# Substitutions in a nanobody against a DUF309 protein

The target is a bacterial DUF309 domain-containing protein, or possibly one domain of it. The site is mostly helical and mixes hydrophobic side chains with charged ones.

Target sequence: MLPDPWVERAWEIHRQLECLPVGTILKATVWLEERHRKAPHWKTAVAIALHYLVLAIREEGQAHADMIEEYLFRAVRWREAAILRLNEICPPTVRQGSGISCGH

Starting nanobody: QVQLQESGGGLVQTGGSLRLSCKASGRISNFFRMAWSRQAPGKQREFVASIIIAFGFPYYSGSVKGRFTVSRDNAKETVYLQMNDLKPEDSAVYYCAADKMTPRIRPPGTFDYWGRGTQVTVSS

In silico complex, binder last:
Amino acid sequence: MLPDPWVERAWEIHRQLECLPVGTILKATVWLEERHRKAPHWKTAVAIALHYLVLAIREEGQAHADMIEEYLFRAVRWREAAILRLNEICPPTVRQGSGISCGH
Amino acid sequence: QVQLQESGGGLVQTGGSLRLSCKASGRISNFFRMAWSRQAPGKQREFVASIIIAFGFPYYSGSVKGRFTVSRDNAKETVYLQMNDLKPEDSAVYYCAADKMTPRIRPPGTFDYWGRGTQVTVSS
Repeated sequence: MLPDPWVERAWEIHRQLECLPVGTILKATVWLEERHRKAPHWKTAVAIALHYLVLAIREEGQAHADMIEEYLFRAVRWREAAILRLNEICPPTVRQGSGISCGH
Repeated sequence: QVQLQESGGGLVQTGGSLRLSCKASGRISNFFRMAWSRQAPGKQREFVASIIIAFGFPYYSGSVKGRFTVSRDNAKETVYLQMNDLKPEDSAVYYCAADKMTPRIRPPGTFDYWGRGTQVTVSS
């Protein structure tokens, strides 16, 4: 079930941050959302999506079903936003066909 | 109109295993999530497991965690529920459900589409 690269990355981050309380991760997520609102960027959107996935991983251990579903919904939405932003700056044909790395 | 069809139910002894399938008439990649719920006679329908389609991310109720596994097969447009170490209290009609991505928050356990259900009976 864990071949998805976003979920794999979220598990890595979860293990790295396991000493932090859930509330600290939530505050960081809110801060990133505000940063993205002021200056939208695909890297910020990726970070937000990954933080919501980490929050979902953490809440599964606490059996808060409605919170888990909400975090996963937000993770899906922010993944979509990240892809959209990346494609605006670096279209797939430019990334794949020329070997040129777009400015990130 | 999306249709969901469950299969794989039956009679099994305590400690046994069953695998339920839920085949969608359309692409499951169009759904936000798919889920399994169950209902025993005279009881309310209860959540069993769900999977967020985009991530393949599963979530389980406390009563089945560690025994049941939900998974997806996008090529077959199917979601599975592998049920191990079955107990008599797992006996129920099992329903497949799905919802589409929506901007609105929904009450827990509400879904856009429901299957007709498949009976699972676990004998002592």

Numbering runs sequentially along each chain and follows no antibody scheme. All structures and binding effects here are computed estimates that await experimental confirmation.

Each candidate is made from the reference, the best design so far, and compared with it. The starting nanobody is the first reference.

## Candidate 1

Assess whether F55→Y, D99→K and I105→L damage binding to the target.

Prediction: They don't; binding improves. In CDR2, Y55 keeps phenylalanine's contacts with target W6, V7, L53, A75, V76 and R79, and adds a hydrogen bond to the backbone of target A75. In CDR3, D99 and I105 have no steady partners, whereas K99 forms a salt bridge with target E69 and L105 rests against target E69, E70 and F73.

The added hydroxyl, the complementary charge and the better-seated side chain could each help, but their shares cannot be separated. All three carry forward in the new reference.

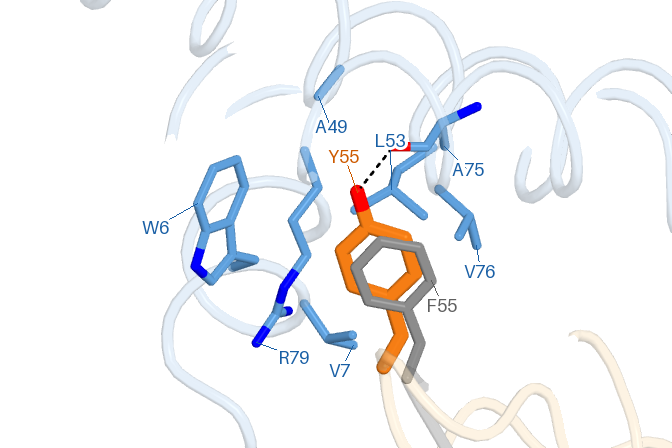
F55→Y beside target W6, V7, A75 and R79, with the old side chain gray, the new one orange and target residues blue. In every panel, a dashed line is a polar contact in that particular model; some don't hold up in repeat predictions, and the text doesn't count them.

## Candidate 2

Is the variant with F32→R, P103→Y, R104→I and P108→N a gain or a loss for binding, in your view?

Prediction: Seemingly a large loss. In the reference, F32 of CDR1 lies against target E69, L72, F73 and V76. In CDR3, P108 meets target D66, while P103 and R104 only graze the site. Arginine probably suits the mostly hydrophobic patch poorly, but the candidate cannot be placed reliably, so its contacts are unknown.

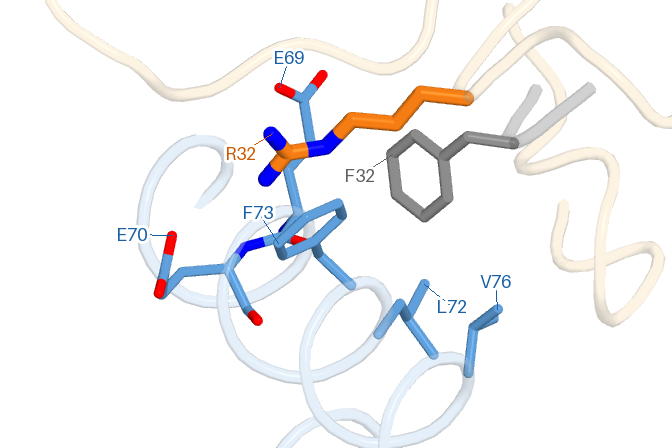
F32→R beside target E69, L72, F73 and V76.

## Candidate 3

Is binding to the target worse or better with Y59→Q?

Prediction: Better. Y59 of CDR2 leans on target E60 and I68, while the smaller, polar glutamine just brushes target I68 and L72. These lighter contacts do not explain the gain. This candidate becomes the reference.

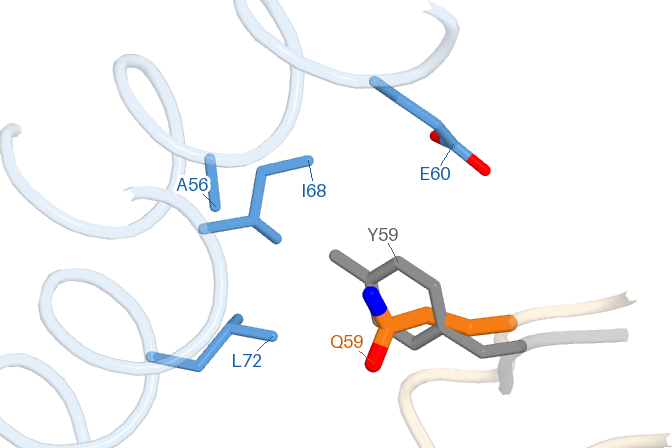
Y59→Q near target E60, I68 and L72.

## Candidate 4

Do F32→W, P103→T, L105→F and G109→Y impair binding?

Prediction: Yes, severely, and no dependable binding position emerges. F32 and L105 both sit against target E69 and F73, while P103 and G109 of CDR3 scarcely reach the target. Three bulkier side chains may crowd this helix face, though none can be blamed alone.

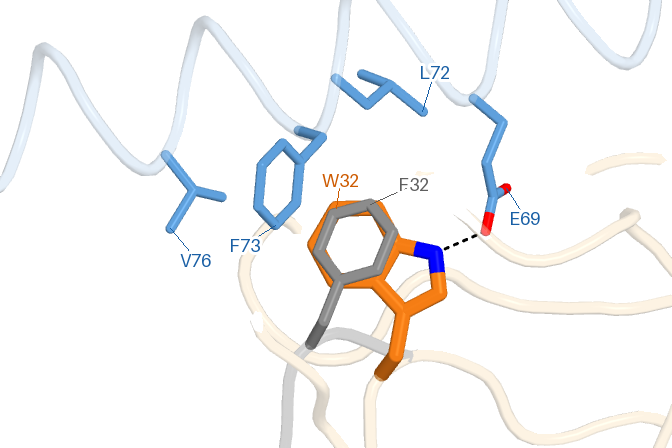
F32→W beside target E69, L72, F73 and V76.

## Candidate 5

Assess whether R104→V damages binding.

Prediction: It doesn't; binding is about the same. Arginine and valine both merely skim target F73, which suggests that this CDR3 position needs neither length nor charge. The reference stays.

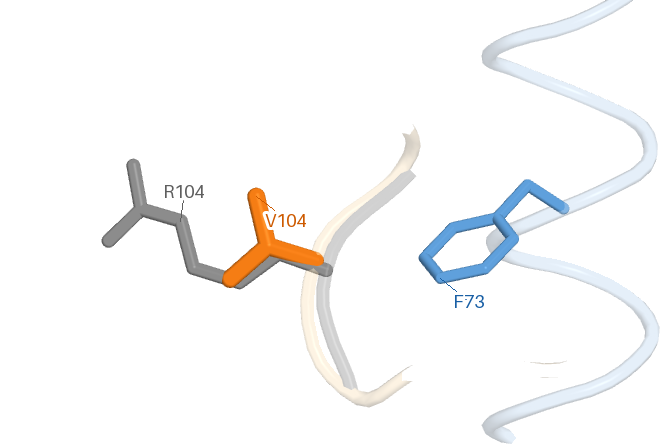
R104→V near target F73.

## Candidate 6

Would you call F32→W, P58→V and T102→V a gain or a loss for binding?

Prediction: Seemingly a large loss, with the new contacts unresolved. P58 of CDR2 hardly meets target E60, and T102 of CDR3 hardly meets target F73 and R77. Suspicion therefore falls on tryptophan, which may not fit where F32 covers target L72, F73 and V76, although altered loop shapes could also contribute.

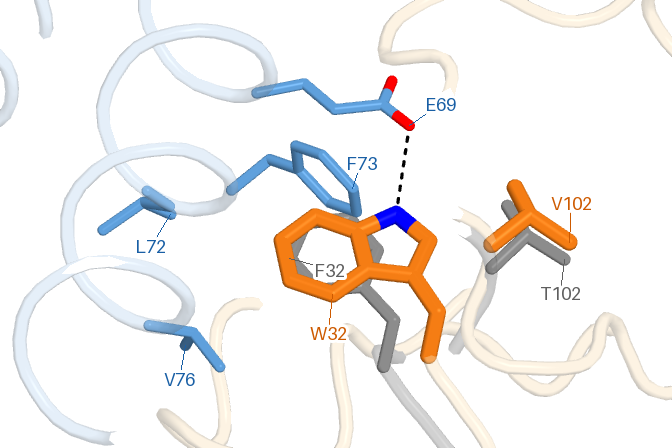
F32→W and T102→V with target L72, F73 and V76.

## Candidate 7

Is binding worse or better with N30→S, P58→A, Q59→Y and R104→V?

Prediction: Better. Where Q59 makes only glancing contact, Y59 now lies along target A65, I68, E69 and L72, and nearby binder F57 gains target A56. Position 30 of CDR1 still has no steady partner, and positions 58 and 104 still graze target E60 and F73, respectively.

Removing Y59 is favored in candidate 3, so its value seems to depend on context. Replacing the neighboring proline may let the ring settle differently. All four substitutions enter the new reference.

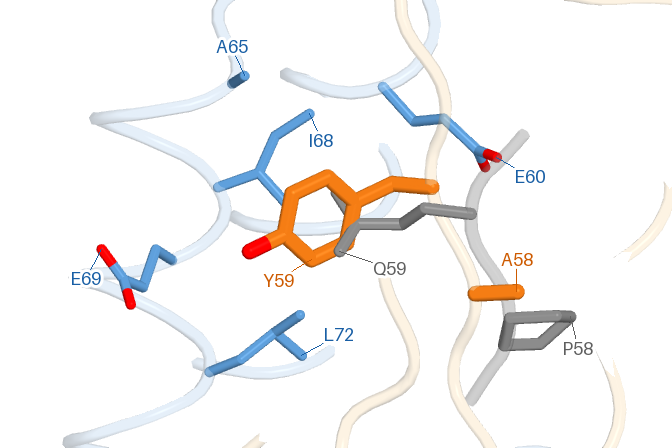
Q59→Y and P58→A with target E60, A65, I68, E69 and L72.

## Candidate 8

Do Y55→F, K99→N, M101→P and V104→E impair binding?

Prediction: Yes, binding is impaired. F55 keeps its packing but has no hydroxyl to offer the backbone of target A75, and neutral N99 loses the salt bridge to target E69. In CDR3, P101 gives up methionine's contacts with target F73, V76 and R77, while position 104 stays peripheral. Each lost interaction may contribute.

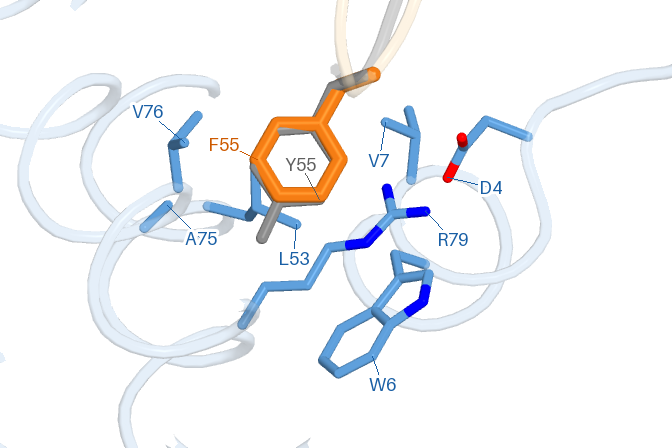
Y55→F among target W6, V7, A75 and R79.

## Candidate 9

Assess whether Y55→F, A58→P, V104→G and L105→I damage binding.

Prediction: They do; binding suffers greatly. F55 loses the hydrogen bond and its contact with target V7, and P58 and G104 lose even the faint contacts of their predecessors. I105 only brushes target E70, where leucine covers target E69, E70 and F73, so branching close to the backbone may fit less well. A new salt bridge from binder R72 to target D4 does not appear to compensate.

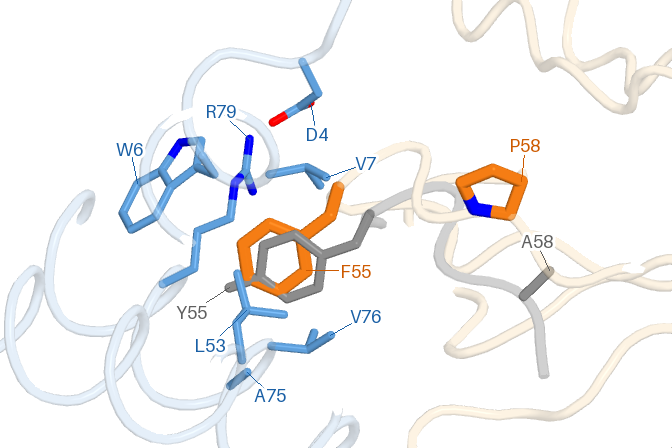
Y55→F and A58→P with target D4, V7, A75 and R79.

## Candidate 10

In your view, are F32→V, P103→F and P108→T a gain or a loss for binding?

Prediction: Seemingly a large loss, and the candidate's placement is uncertain. Valine is hydrophobic but may be too short to span target L72, F73 and V76 as F32 does. Replacing P103, near target F73, and P108, against target D66, could also loosen CDR3.

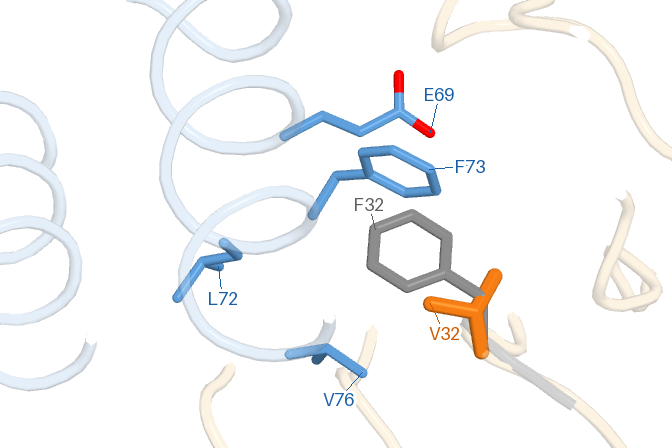
F32→V, overlaid on the reference pose, beside target L72, F73 and V76.

## Candidate 11

Is binding worse or better with F32→E, Y55→L, F57→I and V104→M?

Prediction: Far worse, with no trustworthy model of the complex. Position 104 is marginal, but the other substitutions strip aromatic rings from the interface, including that of F57 in CDR2, which sits among target V7, A56, I57 and L72. Smaller side chains probably leave gaps, and E32 would bring a negative charge close to target E69.

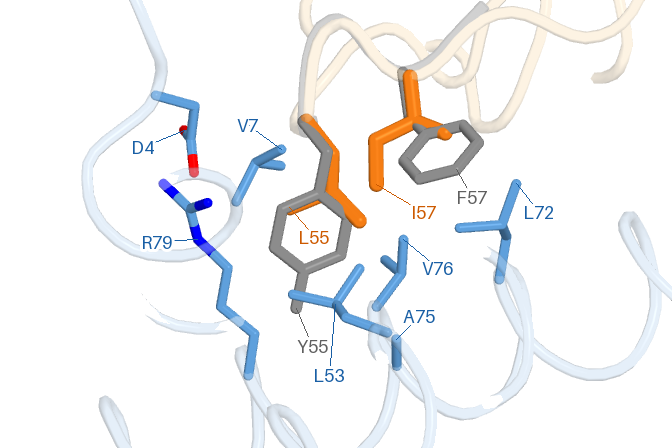
Y55→L and F57→I, overlaid on the reference pose, with target V7, L53, L72 and A75.

## Candidate 12

Do I52→K, A54→D and Y55→N impair binding?

Prediction: Yes, severely. In the reference CDR2, I52 touches target L72, A54 touches target V76, and Y55 nestles beside target W6, V7 and L53. The new contacts cannot be established, but burying charged and polar groups on this nonpolar surface is likely to be costly.

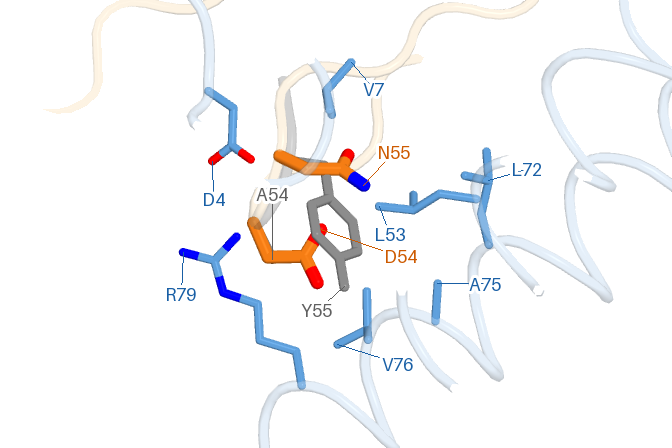
Y55→N and A54→D, overlaid on the reference pose, with target V7, L53, A75 and V76.

## Candidate 13

Assess whether R33→S damages binding.

Prediction: It doesn't; binding is roughly stable. R33 of CDR1 forms a salt bridge with target E69, whereas serine makes no steady contact. The bridge appears dispensable, perhaps because binder K99 pairs with the same glutamate. The reference keeps R33.

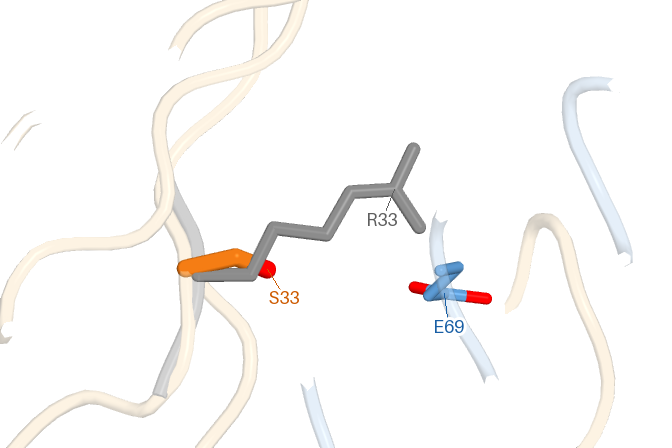
R33→S near target E69.

## Candidate 14

Would you judge Y55→F, K99→D and L105→I a gain or a loss for binding?

Prediction: Seemingly a large loss. These substitutions reverse those of candidate 1. F55 drops the hydrogen bond to target A75, and D99 trades the salt bridge for a charge that may repel target E69. I105 keeps target E70 and F73 but loses target E69. The result supports the trio's value without ranking its members.

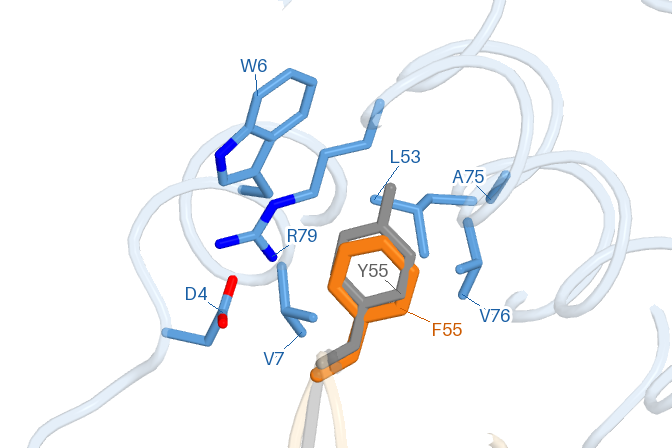
Y55→F among target W6, L53, A75 and V76.

## Candidate 15

Is binding worse or better with R33→N, F57→Y, P103→L and V104→I?

Prediction: Neither; essentially unchanged. N33 loses the salt bridge to target E69. Y57 stays against target V7, I57 and L72, losing target A56 but gaining a hydrogen bond to target E60. L103 and I104 remain at the fringe. Keeping a similar ring at position 57 plausibly preserves the fit, and the reference stays.

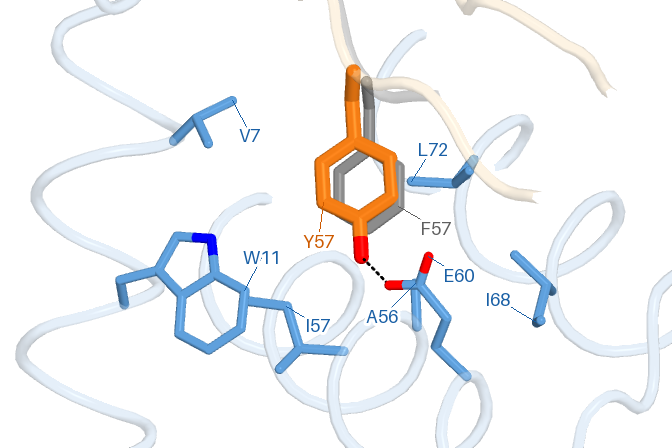
F57→Y among target V7, I57, E60 and L72.

## Candidate 16

Do Y55→N, Y59→F, L105→F and P108→R impair binding?

Prediction: Yes, severely, and the binding position is left in doubt. Asparagine is unlikely to fill the space Y55 occupies between target W6, L53 and V76. However, F59 also lacks a hydroxyl, F105 adds bulk near target F73, and R108 replaces the proline at target D66, so the cause may be shared.

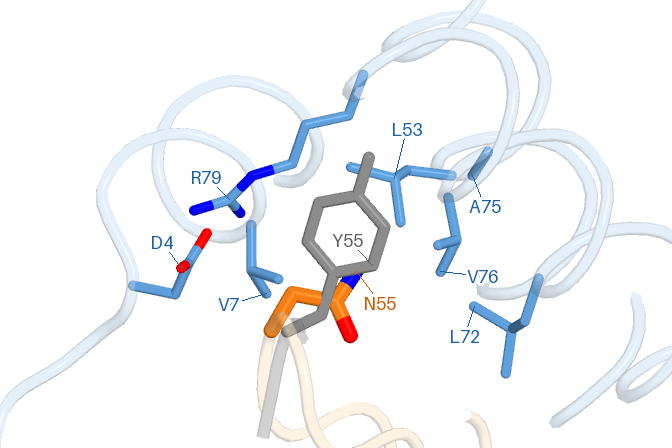
Y55→N, overlaid on the reference pose, with target V7, L53, A75 and V76.

## Candidate 17

Assess whether Y55→K, F57→W, Y59→R and P103→I damage binding.

Prediction: They do; binding suffers greatly, and no reliable arrangement is found. Flexible, charged side chains replace Y55, beside target L53 and V76, and Y59, beside target I68 and L72. Tryptophan may also overfill the space around F57. Disrupted CDR2 packing seems a likelier cause than the change at peripheral position 103.

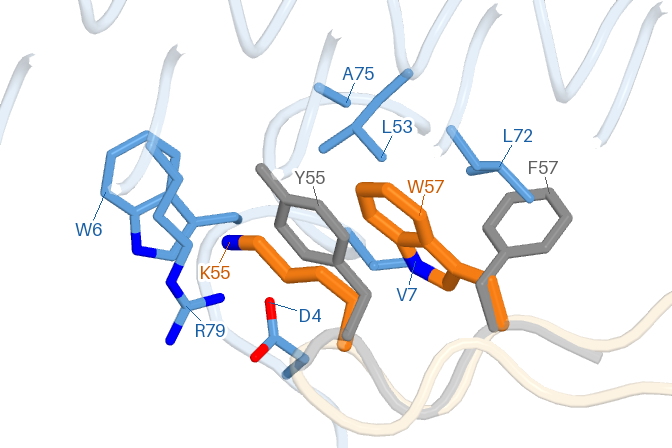
Y55→K and F57→W, overlaid on the reference pose, with target W6, V7, L53 and L72.

## What this target wants from a binder

The best design is candidate 7, predicted to bind far better than the start. It carries N30→S, F55→Y, P58→A, D99→K, R104→V and I105→L.

Final nanobody: QVQLQESGGGLVQTGGSLRLSCKASGRISSFFRMAWSRQAPGKQREFVASIIIAYGFAYYSGSVKGRFTVSRDNAKETVYLQMNDLKPEDSAVYYCAAKKMTPVLRPPGTFDYWGRGTQVTVSS

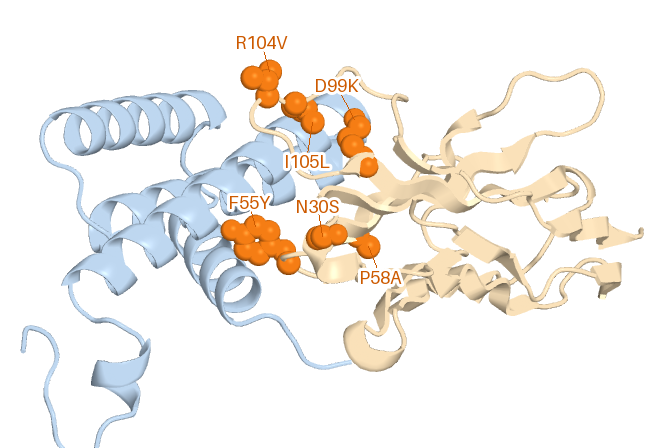
The final complex, with the target pale blue, the binder pale orange and side chains that differ from the start as orange spheres.

The predictions favor aromatic rings on the target's hydrophobic surface. Binder F32 covers target L72, F73 and V76, while binder Y55 sits by target W6, V7 and L53 and hydrogen-bonds to the backbone of target A75. Phenylalanine or tyrosine at binder position 57 meets target V7, I57 and L72. Binder Y59 fits in the design carrying A58, although glutamine is preferred in an earlier context.

In CDR3, the favored combination is lysine at 99 facing target E69, with methionine at 101 and leucine at 105 against target F73. Binder positions 33 and 104 appear tolerant.

The predictions disfavor replacing binder F32, removing the ring at 55, putting charges into the hydrophobic contacts of CDR2, and returning to F55, D99 and I105 together. These warnings all come from combined substitutions, so the part played by each residue remains an inference.